Student: A phenylalanine stands out on one strand of my target, a winged helix-turn-helix DNA-binding protein from Rheinheimera, with a proline and a tyrosine close by.

The target is: MINYEEFWLDVNQTKLKCKNNYLILDCWQNQLYIAGKYLRLNEIQKRLFACLLKNVTRKSDLFNYLWFDCPQQNPSNSYHQLLHQIRGLCRDNNLPCLLLTFPAYGVRLDIEAVESIAVRSETGGKVA

The starting binder, a helical miniprotein, is: GPTQDEMLENIIEQAFDSIKNGKKEEKLKEILEKHSDYDEDEGDDELFEKLYEDLKEFLKEIQ

The predicted pose of the binder on its target:
Amino acid sequence: MINYEEFWLDVNQTKLKCKNNYLILDCWQNQLYIAGKYLRLNEIQKRLFACLLKNVTRKSDLFNYLWFDCPQQNPSNSYHQLLHQIRGLCRDNNLPCLLLTFPAYGVRLDIEAVESIAVRSETGGKVA
Amino acid sequence: GPTQDEMLENIIEQAFDSIKNGKKEEKLKEILEKHSDYDEDEGDDELFEKLYEDLKEFLKEIQ
Repeated sequence: MINYEEFWLDVNQTKLKCKNNYLILDCWQNQLYIAGKYLRLNEIQKRLFACLLKNVTRKSDLFNYLWFDCPQQNPSNSYHQLLHQIRGLCRDNNLPCLLLTFPAYGVRLDIEAVESIAVRSETGGKVA
Repeated sequence: GPTQDEMLENIIEQAFDSIKNGKKEEKLKEILEKHSDYDEDEGDDELFEKLYEDLKEFLKEIQ
């Protein structure tokens, strides 16, 4: 059985990064750094990104990590609302969708989308 | 029999177990994008069948 309190105690003191450091999640301050921007996240949004960066991607596992301390009456509905919020966050900040959804199974971080943002950021500043 | 959700979860899990390189993951992503009109909360039988058939064909190709 996973000790979710201990897991978040440890993770909340860290910064998590994708393999190429193009996306950095500050788990202490609930900020996502990407494409030269800092995006403020609420607690559950931060937990989602932290899970995805640690390869927790199955829906049933995510429900436990996200809401161990705040039981949801309808976890599936809360999960879909959360994904909708992230998609909105991406649109509002002119980012491609960072989520790759696998129906019924779960969700992953879309590594190709993260990498495409990094390439644009590096070349856009130097081409002018 | 199994529900649509159980069938999708199972076949996607089998795909991940069988995928060994990034080219095959890209094909899986293309299938999911092609079927972006499928909504697991709606459970439309026709949309489900189209998605599930493409996933079955994909799984046969990579095994």

Tutor: That is the target's Phe102, beside Pro103 and Tyr105, with charged residues around them. Every structure here is computed, and so is every verdict on binding; nothing is measured. Each swap changes the binder, and each design is compared with the best so far, the parent sequence.

Student: Binder Phe16 rests on the target's Phe102, Tyr105 and Arg108, while Glu40 pairs with its Lys59 and touches His80, Pro103 and Ala104. What would you anticipate from Phe16→Leu + Glu40→Leu?

Tutor: Essentially no predicted change, so the parent stays. Leu16 keeps the same neighbors and Leu40 loses hold. Binder Asp39 and Glu42 find new target contacts, which may compensate.

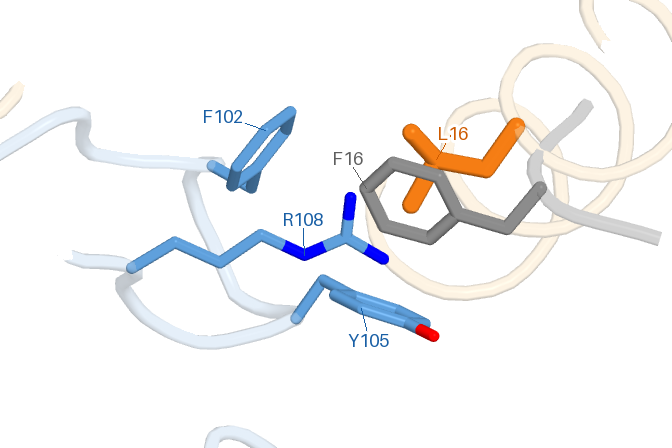
Phe16→Leu beside Phe102, Tyr105 and Arg108, with the old side chain gray, the new one orange and target residues blue. Only one of the repeated predictions is pictured each time, with dashes for its possible hydrogen bonds; the text follows the consensus of the predictions, so the two can differ.

Student: Binder Glu25, on helix 2, forms a salt bridge with the target's Arg108. Does Glu25→Ser weaken the interaction?

Tutor: No, the modelled interaction tightens, and this becomes the parent. Ser25 has no steady contact here, but binder Leu8 and Leu51 now reach the target's Ala104 and Pro103. Perhaps a small, uncharged residue lets the binder settle better.

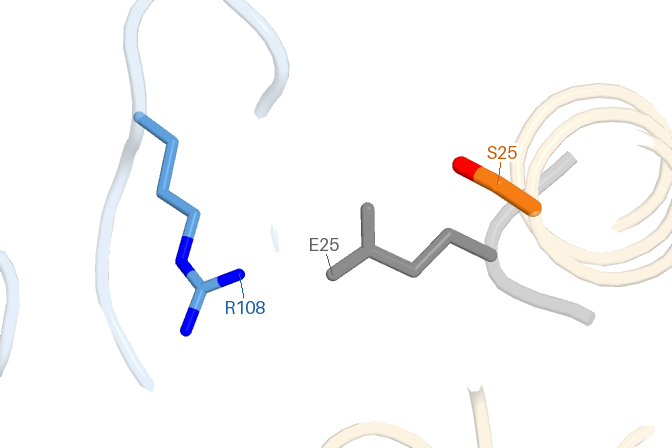
Glu25→Ser near the target's Arg108.

Student: Binder Asp5 lies against the target's Ala104, and Leu51, on helix 3, against its Pro103. Is Asp5→Thr + Leu51→Tyr a weaker or stronger partner?

Tutor: Stronger, the prediction says, and both swaps carry forward. Thr5 makes no lasting contact. Tyr51 sits on Pro103 and hydrogen-bonds to its backbone, a plausible gain, though this pair can't apportion credit.

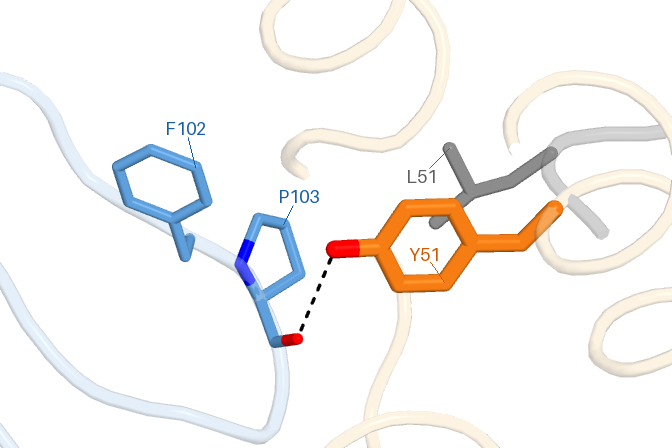
Leu51→Tyr beside the target's Phe102 and Pro103.

Student: I only have budget for improvements. Does Tyr51→Val, at that same Pro103 contact, qualify?

Tutor: It doesn't; computed binding drops sharply. Valine gives up both the packing and the hydrogen bond. This lone swap suggests that tyrosine's reach and hydroxyl matter.

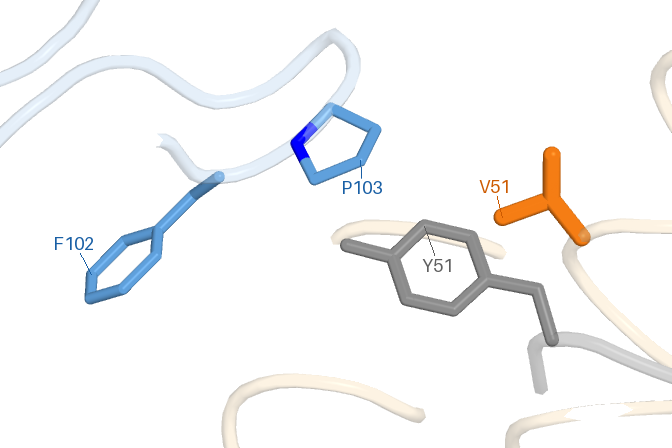
Tyr51→Val beside the target's Phe102 and Pro103.

Student: Binder Glu13 pairs with the target's Arg58 and hydrogen-bonds to its Tyr105, while Gly22, in a loop, is free of the target. What would you expect from Glu13→Met + Gly22→Leu?

Tutor: Expect much weaker binding. Met13 still leans on Tyr105 but forms neither polar bond, and Leu22 meets the target's Glu112. Losing those bonds is a likely cost, though either swap could contribute.

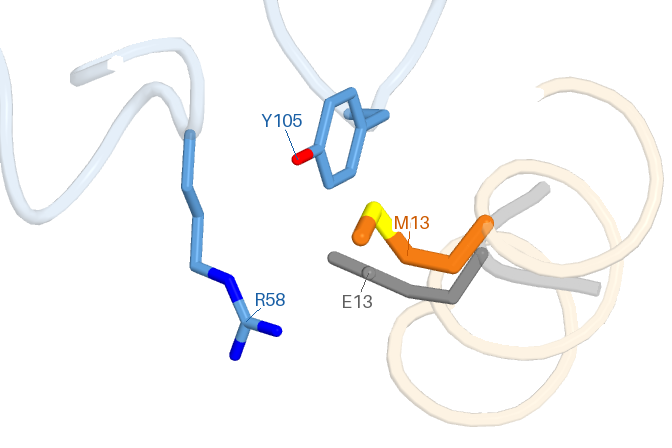
Glu13→Met beside the target's Arg58 and Tyr105.

Student: In the current parent, Ser25 hydrogen-bonds to the target's Glu112, and Phe16 holds its usual place. Does Phe16→Leu + Ser25→Ala outperform it?

Tutor: No, it is predicted to underperform. Leu16 keeps phenylalanine's partners, but alanine has no hydroxyl to offer Glu112, and binder Leu28 slips off the target's Phe102. Either loss might matter.

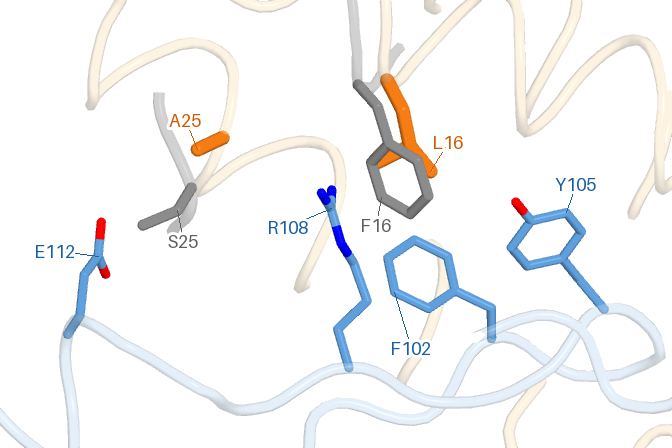
Phe16→Leu + Ser25→Ala with the target's Phe102, Tyr105, Arg108 and Glu112.

Student: Binder Ile12 nestles against the target's Phe102 and Tyr105, and Lys23 has no steady partner. How would Ile12→Asp + Lys23→Tyr fare?

Tutor: I'd anticipate a decline. Asp12 hydrogen-bonds to the target backbone at Ala104 and Tyr105, while Tyr23 finds nothing. Binder Glu13 loses its hydrogen bond to Tyr105, and placing a charge against aromatic rings is probably costly.

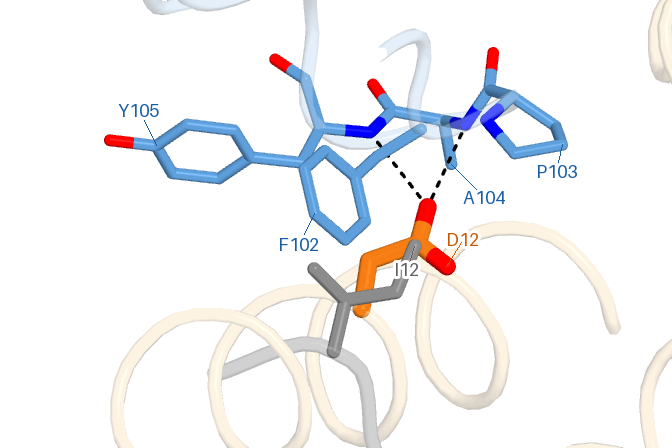
Ile12→Asp near the target's Phe102, Pro103, Ala104 and Tyr105, with the old binder laid onto the new pose.

Student: Binder Glu9 bridges to the target's Arg58 and touches its Tyr105, while Ala15 makes no contact. Does Glu9→Gln + Ala15→Leu weaken things?

Tutor: No, predicted binding tightens, giving a new parent. Gln9 stays on Tyr105 without the salt bridge, and Leu15 remains off the target. The contacts don't explain the gain.

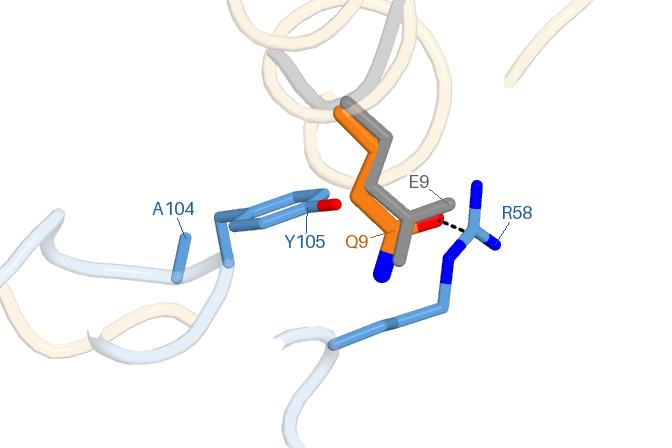
Glu9→Gln with the target's Arg58, Ala104 and Tyr105.

Student: Binder Ser25 now only grazes the target's Glu112. Is Ser25→Lys the weaker or stronger partner?

Tutor: Far weaker, in the model. Lysine does form a salt bridge with Glu112, but the pose shifts, and binder Ile12, Glu13 and Phe16 all stop packing against the target's Tyr105. The long side chain seems to gain its charge pair at the expense of the central fit.

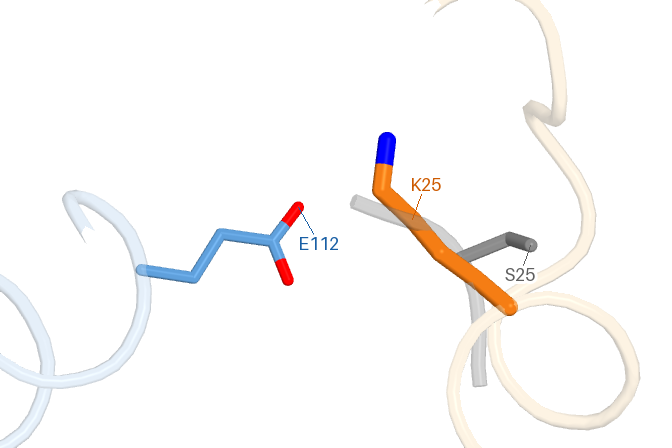
Ser25→Lys beside the target's Glu112.

Student: Binder Glu40, in a loop, pairs with the target's Lys59 and touches its Ala104. Does Glu40→Met earn a place in my budget?

Tutor: It doesn't; predicted binding is flat. Met40 loses both contacts, but neighboring binder Asp39 takes over Lys59. This acidic loop apparently has a spare partner to offer.

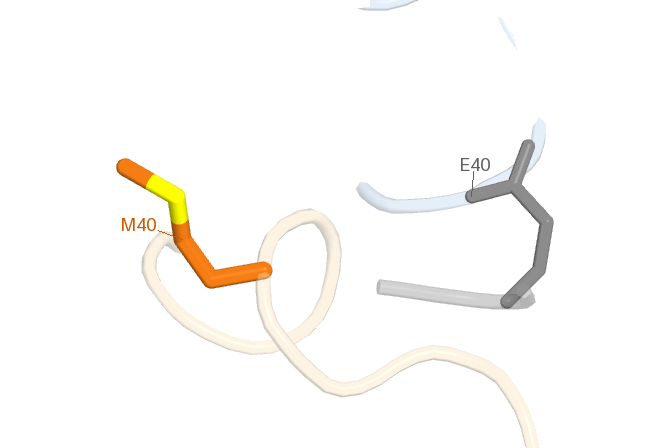
Glu40→Met, with the old binder laid onto the new pose and no target residue near enough to draw.

Student: Binder Leu32 covers the target's Leu100 and Phe102. What should I expect from Leu32→Ser + Glu40→Ala, which also changes the Lys59 partner?

Tutor: Expect a steep fall in binding. Ser32 reaches only Phe102, and Ala40 holds nothing. Since Glu40 was replaceable on its own, I suspect the lost hydrophobic cover at position 32.

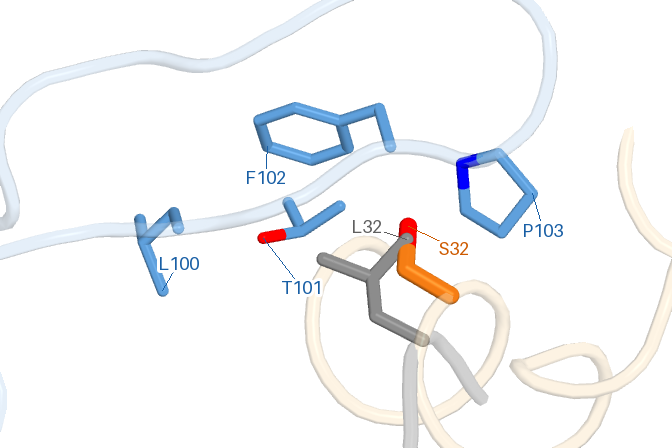
Leu32→Ser with the target's Leu100, Thr101, Phe102 and Pro103.

Student: Binder Gln9 sits on the target's Tyr105, and Glu40 still pairs with its Lys59. Does Gln9→Arg + Glu40→Ala beat the parent?

Tutor: No, they are predicted to perform alike. Arg9 keeps Tyr105 and hydrogen-bonds to the target's Ser60, but lies against the like-charged Arg58, so the effects may cancel. Ala40 just brushes the target's Ala104.

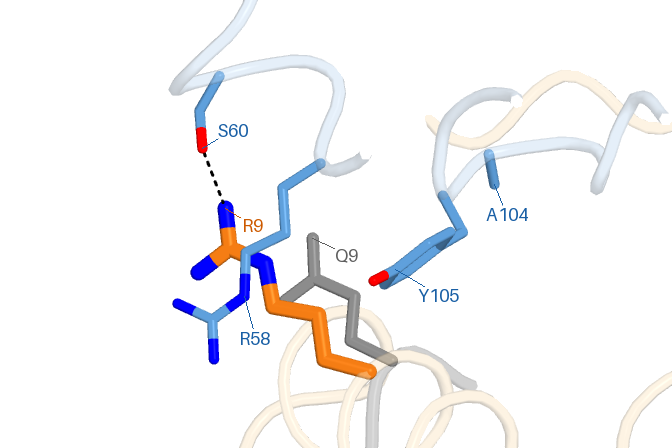
Gln9→Arg among the target's Arg58, Ser60, Ala104 and Tyr105.

Student: Binder Ser25 is near the target's Glu112, and Tyr51 holds its Pro103. What do you anticipate from Ser25→Glu + Tyr51→Leu?

Tutor: A large predicted decline. Glu25 finds no steady partner, and Leu51 hardly reaches Pro103 and loses the backbone hydrogen bond. Both swaps restore starting residues, and the drop agrees with the earlier results at each position.

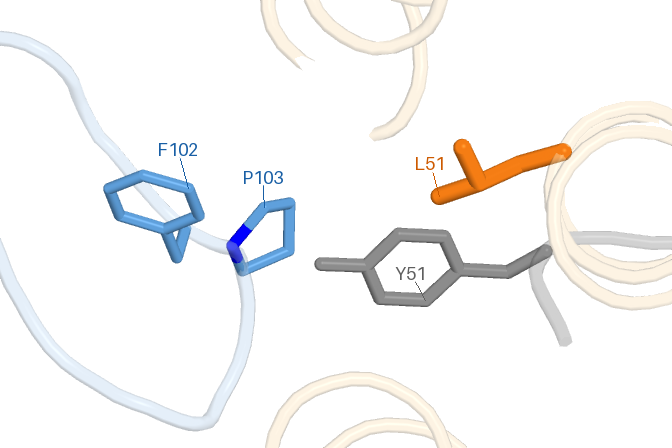
Tyr51→Leu beside the target's Phe102 and Pro103.

Student: Binder Lys29 lies across the target's Leu100 and pairs with its Asp110 and Glu112, which Ser25 skims. Does Ser25→Gln + Lys29→Phe weaken the interaction?

Tutor: Yes, severely, by prediction. Gln25 has no stable contact, and Phe29 lies instead against the target's Phe102, Tyr105 and Arg108. The salt bridges vanish, and binder Leu28 and Leu32 each lose packing. A ring probably suits that acidic edge poorly, though glutamine may share the blame.

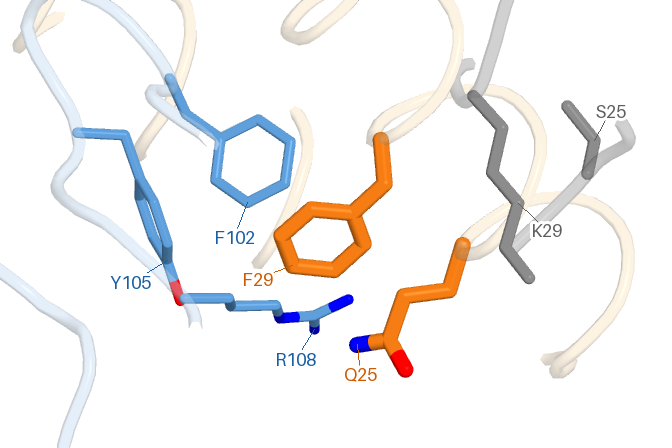
Lys29→Phe + Ser25→Gln with the target's Phe102, Tyr105 and Arg108, the old binder laid onto the new pose.

Student: Binder Phe16 and Leu28 both press on the target's Phe102. Is Phe16→Met + Leu28→Asn weaker or stronger?

Tutor: Weaker, the model indicates. Met16 keeps the same partners, whereas Asn28 makes only glancing contact with the target's Leu100 and Phe102. A polar amide probably covers that greasy patch less well than leucine.

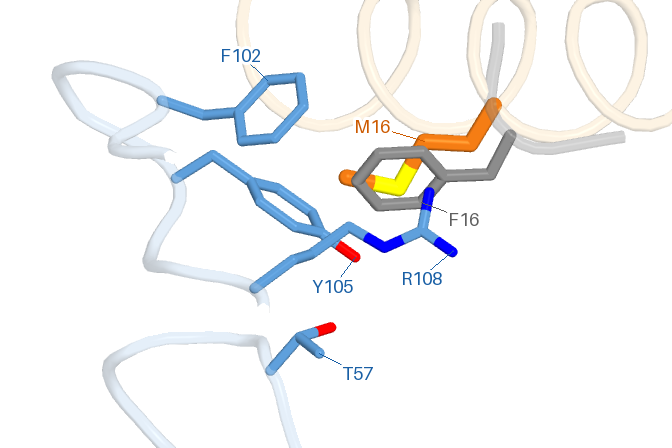
Phe16→Met with the target's Thr57, Phe102, Tyr105 and Arg108.

Student: Binder Phe16 spans the target's Phe102, Tyr105 and Arg108, and Gly22 touches nothing steadily. Does Phe16→Leu + Gly22→Pro qualify for my budget?

Tutor: It doesn't; computed binding holds level. Leu16 again retains those contacts, and Pro22 brushes the target's Glu112. Position 16 may need hydrophobic bulk more than a ring.

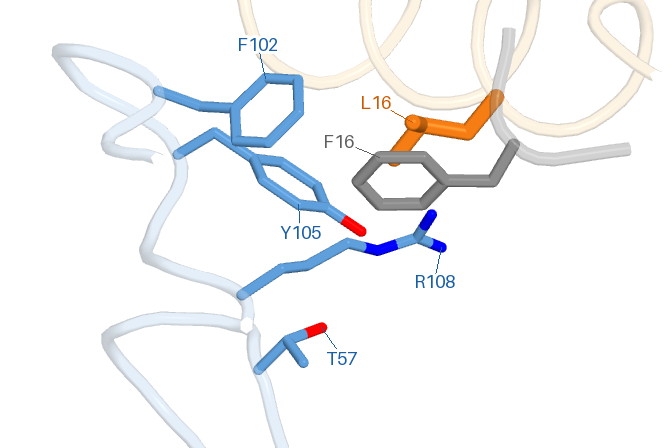
Phe16→Leu with the target's Thr57, Phe102, Tyr105 and Arg108.

Student: Binder Leu8, on helix 1, rests on the target's Ala104. What would you expect from Leu8→Lys?

Tutor: Expect far weaker binding. Lys8 leaves the target, and binder Ile12 moves from Phe102 and Tyr105 onto Ala104. Leucine may help seat the whole helix in a way that a charged side chain can't.

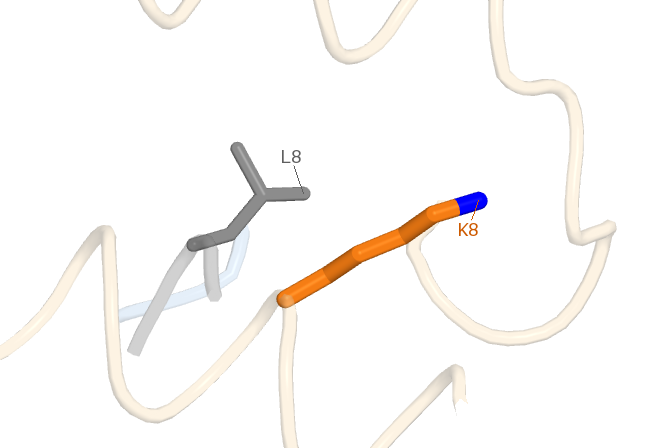
Leu8→Lys, with the old binder laid onto the new pose and no target residue close enough to show.

Student: Binder Gln9 and Glu13 both lean on the target's Tyr105, and Glu13 also bonds to it and to Arg58. Does Gln9→Trp + Glu13→Phe outperform the parent?

Tutor: No, it is predicted to do far worse. The model can't place this binder reliably, so there are no contacts to trust. Crowding and the loss of glutamate's polar bonds are only guesses.

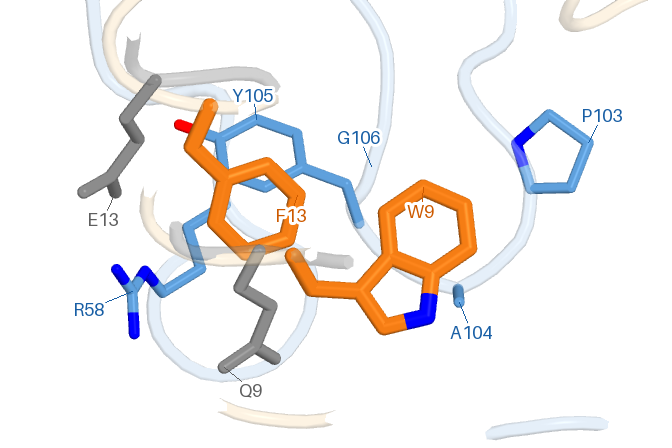
Gln9→Trp + Glu13→Phe laid onto the earlier design's pose, near the target's Arg58, Pro103, Ala104, Tyr105 and Gly106.

Student: Binder Ile12 sits against the target's Phe102 and Tyr105, while Asp41, in the acidic loop, has no steady contact. What would you anticipate from Ile12→Val + Asp41→Glu?

Tutor: A predicted improvement, and both swaps are kept. Val12 still meets both rings, and Glu41 just reaches the target's Ser76. Binder Phe16 gains the target's Thr57, while Lys29 lets go of its Glu112. A smaller hydrophobic residue may allow a closer fit, but the swaps aren't separated.

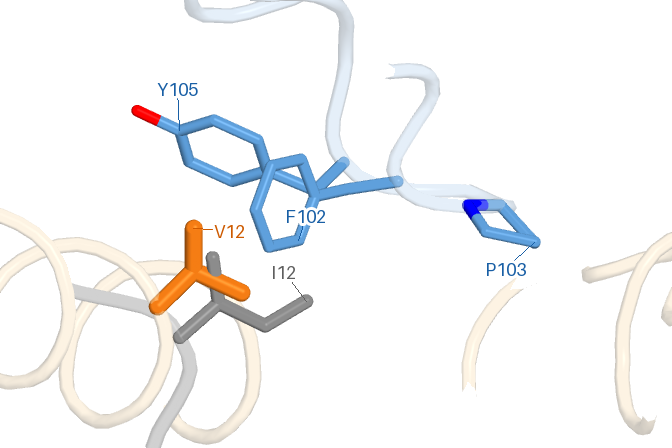
Ile12→Val beside the target's Phe102, Pro103 and Tyr105.

Student: Which design is best overall?

Tutor: That one, with a confidently modelled interface and predicted binding far better than the start. It carries Asp5→Thr + Glu9→Gln + Ile12→Val + Ala15→Leu + Glu25→Ser + Asp41→Glu + Leu51→Tyr.

Its sequence is: GPTQTEMLQNIVEQLFDSIKNGKKSEKLKEILEKHSDYDEEEGDDELFEKYYEDLKEFLKEIQ

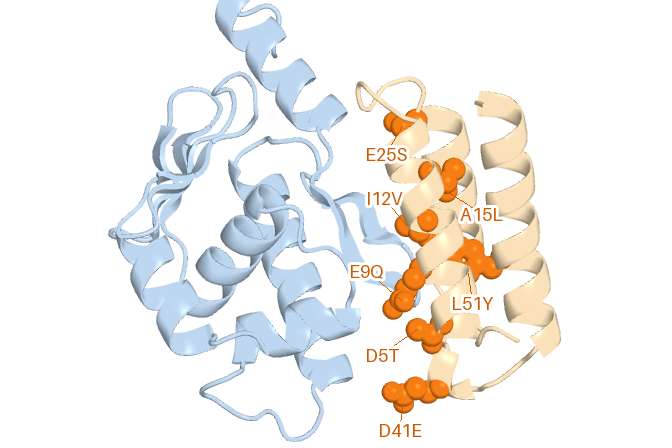
The whole final complex, with the target pale blue, the binder pale orange and side chains that differ from the start as orange spheres.

Student: So what does this target want from a binder?

Tutor: The predictions favor hydrophobic cover over the target's Leu100, Phe102 and Tyr105, supplied by binder Val12, Phe16, Leu28 and Leu32, with leucine apparently tolerated at 16. They also favor Tyr51, which both packs against the target's Pro103 and bonds to its backbone. Changed alone, Tyr51 and Leu8 are each costly to lose.

Around that center, the models prefer binder Glu13 facing the target's Arg58 and Tyr105, Lys29 facing its Asp110, and a small serine at 25 near its Glu112. Binder position 40 is forgiving, and 9 accepts glutamine or arginine.

They disfavor lysine at 8, long side chains at 25 and shorter aliphatic ones at 51. From paired swaps, and so less certainly, they also warn against polar residues at 12, 28 or 32, and against hydrophobic replacements for Glu13 or Lys29. An added salt bridge is not favored when it pulls the binder off the target's aromatic center.